Substitutions in a nanobody against a peptidoglycan binding-like domain protein

The surface this nanobody covers is formed by two helices and a loop of its target, a peptidoglycan binding-like domain-containing protein from Eubacteriales. Every structure here, and every gain, loss or tie in binding, is computed rather than measured.

Target sequence, possibly one domain of the protein: MIRSQLHLIGQPVRSLQTMLRTISFAYPFLPRLTPDGIFGERTLEAVMLFQREFFPPVTGQVNQATWDAIVSLYHQVVSRLTPLPTRSFPSPEFSVAPGEASVHLNLVQSMFCGLSRVLNGVETCDVSGVNNAATEHNIKWIQHLNHRPETGTLDQESWNTLSRLYTMFVTSAQSPWTTRPELFMP

Starting nanobody: QVQLVESGGGLVQAGDSLRLSCAASGRTFSNFAAAWFRQAPGKEREFVAAILFIINYAYYADSVRGRFTISKDNAKNTVNLRMNSLKSEDTAIYYCAAAVRNNGYSPDSEEAYSYWGQGTQVTVSS

This is the structural model for those sequences.
């Protein structure tokens, strides 16, 4: 079961913060929010900076138009920052054990970075090309979801699951948590 | 210097569709926004629609929402206004406008835009 998507349903402030946090990775002038569900000073700042740069005038309020504008930029940012899940894994026998390096980990680590913004249990990791401690942790998390031994080794099944999760939670334009505005809290 | 040229105006019957096009002479459209405004005889010029390029977001006057669609055609370097279900109240001169920079004004205000076309007449008869 994927728990992080469930925590966004009916959570308009947390959803807003998640989108603005994701946008901030492409537009660093935005503060990197923690999606805590509290519309505080940092969330207000992020909304005002978004409006100043992309959607004037600056009001600090998230009405339907501002919400839809944020959703629009969020989807563009997701499509630009994230690899397409259609890239094939080298072969069913290919694997990358903990501590090993491979160029195929660059894509894996990028997908985990995207998932860490929306799913609990996924650690933020650098795109290092090495199956380091954070990457190993995240692979074990995938293996746990699949009811498999938690080896931390990247393999075909881990790749397939990661790609499916990434498509579902990061790249989907039809995500329920982004398609309906909730009550806005200026 | 940016020069905006509107095309596609004309005489149509109520209920018909029409497509207006706006081209920027000698360069790509601005990096921020484009809009359509219109002026009916004896009335003040009013906002119709705007598109904010970076966020790809369209903004409409209430009187045209659901009937008109603004879009950017990157291949032709034009901004288009598709007008469906035209009414006699839509009769006006339609002006294309462009904003090179974000100056903080709302996209529905004339002050947001630095460059204006000469206008194209749209006449909707009963």
């Amino acid at each position: 079961m994927i728990r992080s998507q469930l925590h966004l349903i009916g959570q308009p402030v947390r959803s807003l913060q998640t989108m603005l946090r994701t946008i901030s990775f492409a537009y660093p002038f935005l503060p990197r929010l923690t999606p805590d569900g509290i519309f505080g000073e940092r969330t207000l700042e992020a909304v005002m900076l978004f409006q100043r740069e992309f959607f004037p005038p600056v009001t600090g309020q998230v009405n339907q138009a501002t919400w839809d504008a944020i959703v629009s930029l969020y989807h563009q940012v997701v499509s630009r920052l994230t690899p397409l899940p259609t890239r094939s894994f080298p072969s069913p026998e290919f694997s990358v054990a903990p501590g090993e390096a491979s160029v195929h980990l660059n894509l894996v680590q990028s997908m985990f970075c995207g998932l860490s913004r929306v799913l609990n249990g996924v650690e933020t990791c650098d795109v290092s090309g090495v199956n380091n401690a954070a990457t190993e942790h995240n692979i074990k998390w995938i293996q746990h979801l699949n009811h498999r031994p938690e080896t931390g080794t990247l393999d075909q099944e881990s790749w397939n699951t990661l790609s499916r999760l990434y498509t579902m939670f990061v790249t989907s334009a039809q995500s329920p948590w982004t398609t309906r505005p909730e009550l806005f809290m200026p | 210097q940016v020069q905006l040229v509107e095309s596609g105006g004309g005489l149509v019957q109520a209920g018909d569709s029409l497509r207006l096009s706006c081209a920027a002479s000698g360069r790509t459209f601005s990096n921020f926004a484009a809009a359509w405004f219109r002026q009916a005889p004896g009335k003040e010029r009013e906002f119709v629609a705007a598109i904010l390029f970076i966020i790809n977001y369209a903004y409409y006057a209430d009187s045209v929402r659901g009937r008109f669609t603004i879009s950017k055609d990157n291949a032709k370097n034009t901004v288009n206004l598709r007008m469906n279900s035209l009414k006699s109240e839509d009769t006006a001169i339609y002006y294309c406008a462009a904003a090179v920079r974000n100056n903080g004004y709302s996209p529905d205000s004339e002050e947001a835009y630095s460059y204006w076309g000469q206008g194209t007449q749209v006449t909707v008869s009963s």

Numbering is sequential along each chain, without an antibody scheme. The binder's CDR2 loop lies across target Phe54 and Phe55 and the helix bearing Asp68, Ala69, Ser72, Leu73 and Gln76. CDR1 reaches target Pro56, while CDR3 meets target Arg52, Glu53, Pro56 and Pro57. Each trial alters the baseline, meaning the best design so far.

Trial 1. L52R replaces binder Leu52, a CDR2 residue resting against target Phe55. In the L52R variant, the predicted bond with the target is far weaker than in the baseline. No reliable pose emerges, plausibly because a long, charged side chain is costly to bury against a hydrophobic ring.

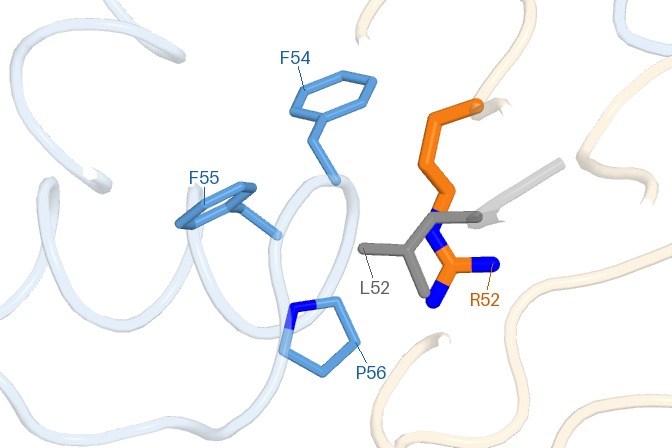
L52R near target Phe54, Phe55 and Pro56, with the old side chain gray, the new one orange and target residues blue. Each close-up shows one of several predicted models, with close polar atoms joined by dashes; a bond that most other predictions lack is treated as absent in the text.

Trial 2. S106N enlarges binder Ser106, which touches target Pro57 from CDR3. Where S106N is made, the computed affinity drops steeply. The variant cannot be placed with confidence. Space beside the proline may be tight, though one small contact hardly explains such a loss.

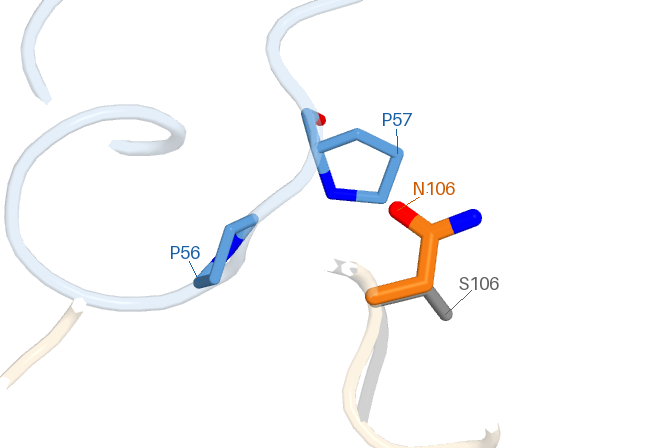
S106N, laid onto the baseline's pose, with target Pro56 and Pro57.

Trial 3. L52I, I55T and S106N come together. Binder Leu52 contacts target Phe55, and Ser106 contacts target Pro57. Binder Ile55, in CDR2, nestles among target Phe54, Phe55, Ala69 and Leu73, with backbone hydrogen bonds to Ser72 and Gln76. This variant is predicted to bind much less strongly, and its pose is uncertain. S106N fares badly alone, so the effects of the other two remain unknown.

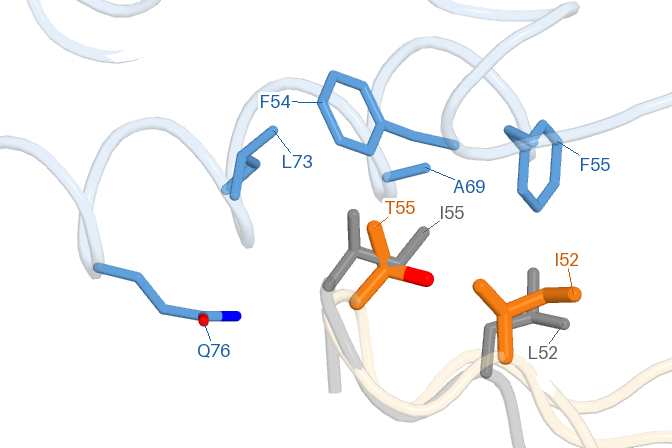
I55T and L52I with target Phe54, Phe55, Ala69, Leu73 and Gln76.

Trial 4. Y59M changes binder Tyr59, another CDR2 neighbour of target Phe55. In silico, Y59M should raise affinity for the target, and it joins the baseline. Met59 keeps the Phe55 contact. Target Ser72 gains a backbone hydrogen bond with binder Asn56 and a contact with binder Tyr57, while binder Ser106 eases away from target Pro57. The benefit may come from CDR2 settling against the helix more than from methionine itself.

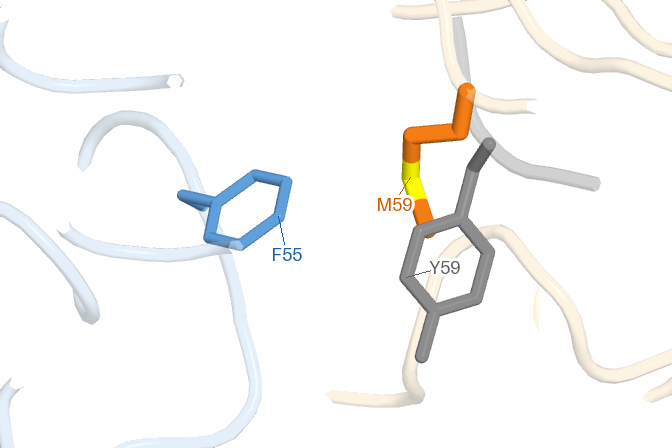
Y59M beside target Phe55.

Trial 5. I54E, N56T and N102K span two loops. Binder Ile54 leans on target Phe54 and has a backbone hydrogen bond to Gln76, while binder Asn56 has one to target Ser72. In CDR3, Asn102 hydrogen-bonds to the backbone of target Arg52 and touches Pro56. Carrying all three, the binder is predicted to bind worse than the baseline. Glu54 keeps Phe54 and trades the Gln76 bond for one to target Tyr27, and Thr56 adds a bond to Gln76. Lys102 gives up the asparagine's interactions to lie along target Arg52 and Glu53, forming a salt bridge with the latter. These polar gains may not repay the cost of shedding water, but no single substitution can be blamed.

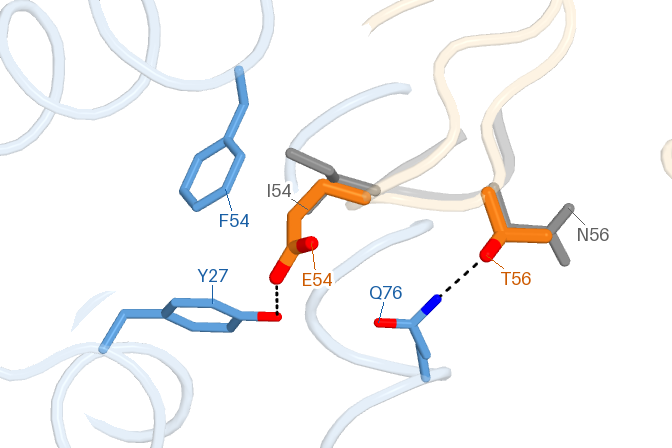
I54E and N56T with target Tyr27, Phe54 and Gln76.

Trial 6. I55R, N102S and Y105F are combined. Binder Ile55 sits against target Phe54, Ala69 and Leu73, Asn102 meets target Arg52 and Pro56, and Tyr105 of CDR3 only grazes Pro56. The modelled bond with the target is far weaker than in the baseline, with no trustworthy pose. Arginine in a hydrophobic hollow is a plausible cause, though it is not tested alone.

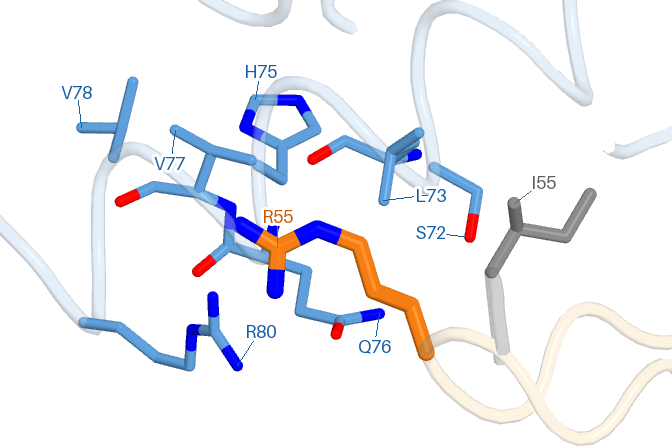
I55R, laid onto the baseline's pose, with target residues including Ser72, Leu73 and Gln76.

Trial 7. I55A trims the binder side chain lying among target Phe54, Ala69 and Leu73 to a methyl group. With I55A, predicted affinity falls sharply, and the binder finds no dependable position. Alanine can still make backbone hydrogen bonds, so the loss probably reflects missing hydrophobic bulk.

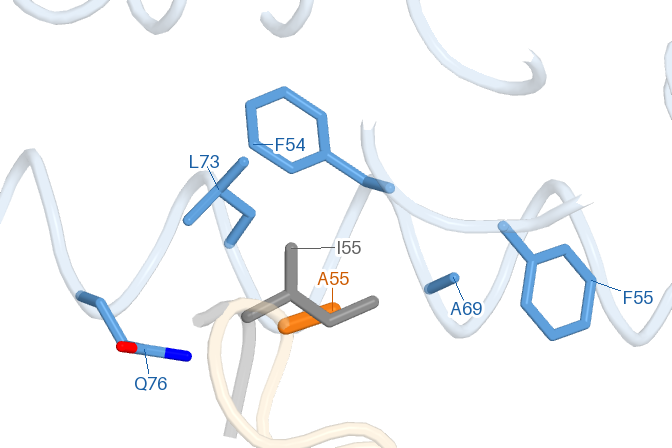
I55A with target Phe54, Phe55, Ala69, Leu73 and Gln76.

Trial 8. Y57K replaces binder Tyr57, which spreads from CDR2 over target Phe55, Asp68, Ala69 and Ser72. The Y57K variant is expected to bind much less strongly, and its placement is unresolved. Although lysine could in principle pair with Asp68, this patch seems to favor a broad ring.

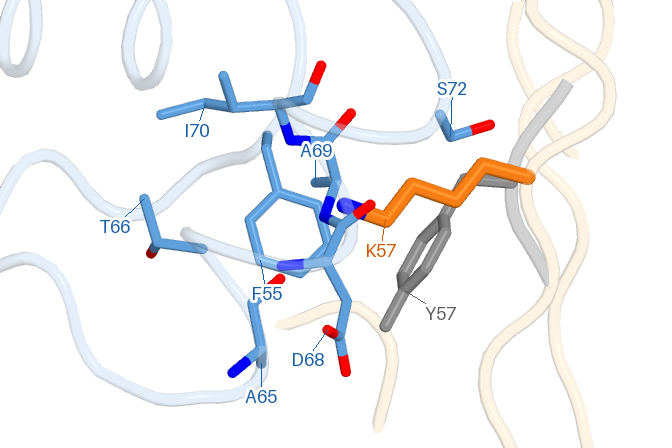
Y57K, laid onto the baseline's pose, with target residues including Phe55, Asp68, Ala69 and Ser72.

Trial 9. Y57L puts a branched hydrophobic side chain in place of the same tyrosine. In silico, Y57L should lower affinity for the target. Leu57 retains target Phe55 and Ala69 but loses Asp68 and Ser72. The setback is milder than with lysine, suggesting that hydrophobicity helps but cannot replace the ring's reach.

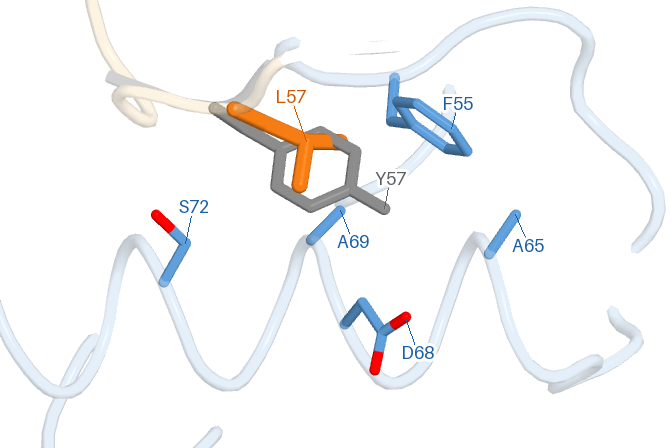
Y57L with target Phe55, Ala65, Asp68, Ala69 and Ser72.

Trial 10. G104W adds a large ring at binder Gly104, a CDR3 residue that brushes target Pro56 and Pro57. Carrying G104W, the binder is predicted to bind worse than the baseline. Trp104 lies against target Arg52 and hydrogen-bonds to its backbone. However, binder Phe32 and Asn102 lose target Pro56, and binder Tyr57 loses target Ser72. The bulk appears to nudge the binder off its existing contacts.

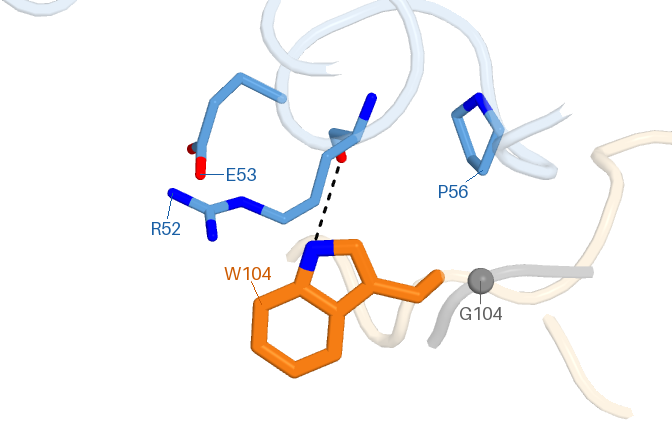
G104W with target Arg52, Glu53 and Pro56.

Trial 11. Y57F removes the hydroxyl from binder Tyr57, which covers target Phe55, Asp68, Ala69 and Ser72. In the Y57F variant, the computed bond with the target is stronger than in the baseline, and the substitution is kept alongside Y59M. Phe57 touches the same residues, so the contacts do not explain the gain. Perhaps the ring is easier to bury without its hydroxyl.

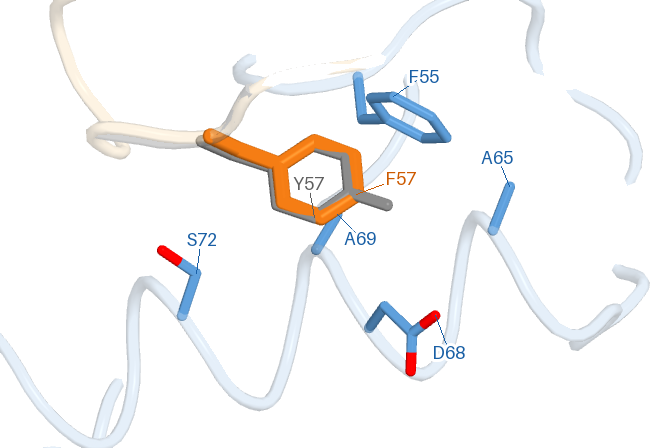
Y57F with target Phe55, Ala65, Asp68, Ala69 and Ser72.

Trial 12. F32T, L52Y and S106Y alter all three CDRs. Binder Phe32 rests on target Pro56, Leu52 rests on target Phe55, and Ser106 skims target Pro56 and Pro57. Where these are made, predicted affinity plunges, leaving no credible pose. Losing one ring and crowding in two others could each contribute.

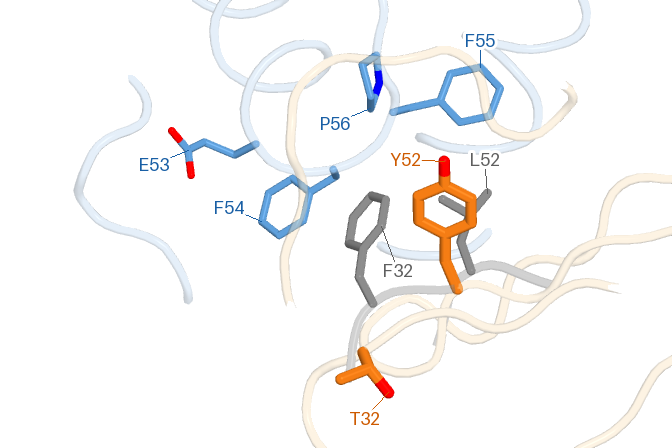
L52Y and F32T with target Glu53, Phe54, Phe55 and Pro56.

Trial 13. I54L, F57R and Y105M are made together. Binder Ile54 meets target Phe54 and Gln76, Phe57 spans target Phe55 and the helix, and Tyr105 lightly touches target Pro56. This variant is expected to bind far less strongly, and its pose is in doubt. Arg57 is a reasonable suspect given the lysine result, but its effect is not isolated.

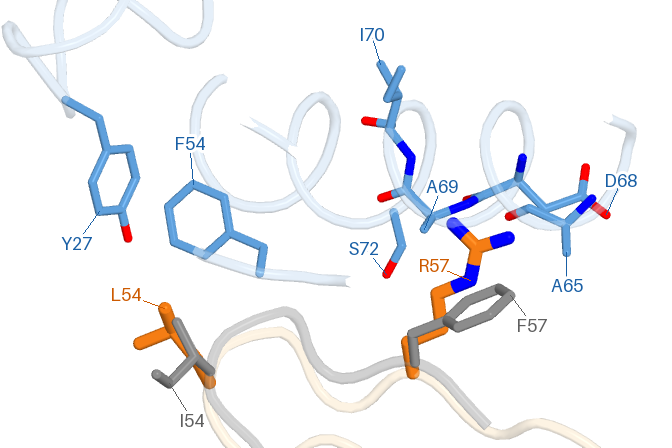
I54L and F57R, laid onto the baseline's pose, with target residues including Phe54, Asp68, Ala69 and Ser72.

Trial 14. I54P, M59Y and S106G act on binder Ile54, beside target Phe54 and Gln76, on Met59, beside target Phe55, and on Ser106, at the fringe of target Pro56 and Pro57. In silico, the trio should raise affinity for the target, and all three enter the baseline. Pro54 keeps Phe54 without the Gln76 hydrogen bond. The restored Tyr59 contacts target Ala65 as well as Phe55, while Gly106 stays peripheral. Proline may stiffen CDR2 and tyrosine may cover more surface in this setting, but the credit cannot be divided.

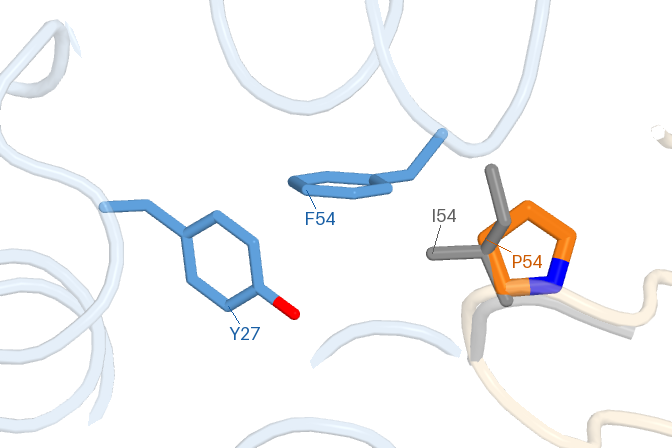
I54P with target Tyr27 and Phe54.

Trial 15. Y59F, Y105N and G106F change binder Tyr59, which contacts target Phe55 and Ala65, and two CDR3 residues, Tyr105 and Gly106, which just reach the target's proline loop. Carrying these, the binder is predicted to bind far worse than the baseline and has no convincing pose. Crowding at position 106 would fit the asparagine and tyrosine variants there, although the other substitutions may matter too.

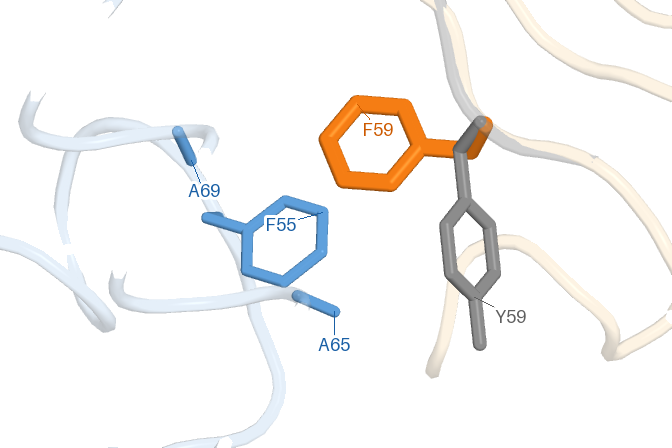
Y59F, laid onto the baseline's pose, with target Phe55, Ala65 and Ala69.

Trial 16. N56Q, Y59I and G104D replace binder Asn56, with its backbone hydrogen bond to target Ser72, Tyr59, against target Phe55 and Ala65, and Gly104, near target Pro56 and Pro57. The modelled bond with the target is much weaker than in the baseline, and the complex is poorly defined. Lost coverage at 59 or lost flexibility at 104 might be responsible.

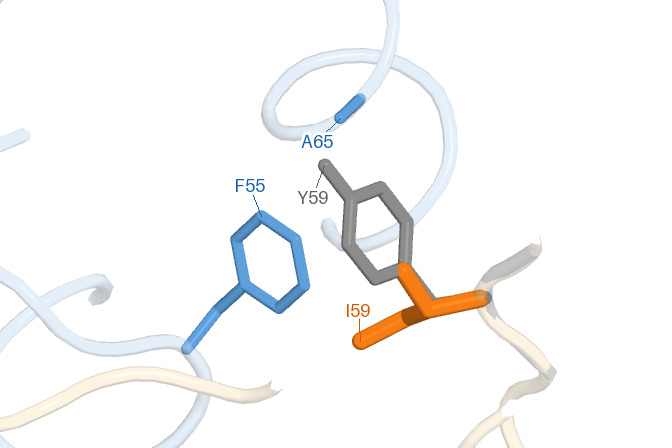
Y59I, laid onto the baseline's pose, with target Phe55 and Ala65.

The best design overall comes from trial 14 and differs from the start by I54P, Y57F and S106G. It is predicted to bind far better than the starting nanobody, with moderate confidence in the modelled interface.

Final sequence: QVQLVESGGGLVQAGDSLRLSCAASGRTFSNFAAAWFRQAPGKEREFVAAILFPINFAYYADSVRGRFTISKDNAKNTVNLRMNSLKSEDTAIYYCAAAVRNNGYGPDSEEAYSYWGQGTQVTVSS

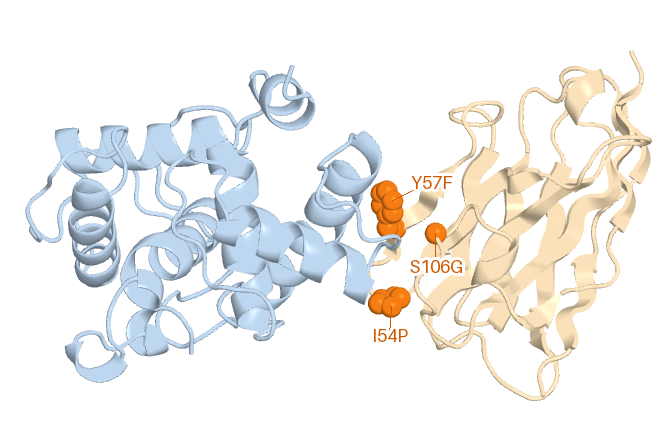
The whole final complex, with the target pale blue, the binder pale orange and side chains that differ from the start as orange spheres.

The predictions favor a binder that covers this target's hydrophobic patch closely, chiefly with CDR2. Binder position 55 wants a substantial hydrophobic side chain, here isoleucine, against target Phe54, Ala69 and Leu73. Position 57 wants an aromatic ring spanning target Phe55 and the helix, with phenylalanine preferred to tyrosine. Binder Leu52, Tyr59 and Pro107 also surround Phe55, with methionine workable at 59, and proline at 54 fits against target Phe54. Backbone hydrogen bonds tie binder Ile55 and Asn56 to target Ser72, and Ile55 to Gln76. Binder Phe32 and Asn102 hold target Pro56, with Asn102 also bonding to the backbone of Arg52 and Glu53.

The predictions disfavor positive charge at binder positions 52 and 57, and possibly 55, as well as shrinking the side chains at 55 or 57. Positions 104 and 106 seem best kept small. A new hydrogen bond or salt bridge is no sure gain when existing contacts are lost in making it.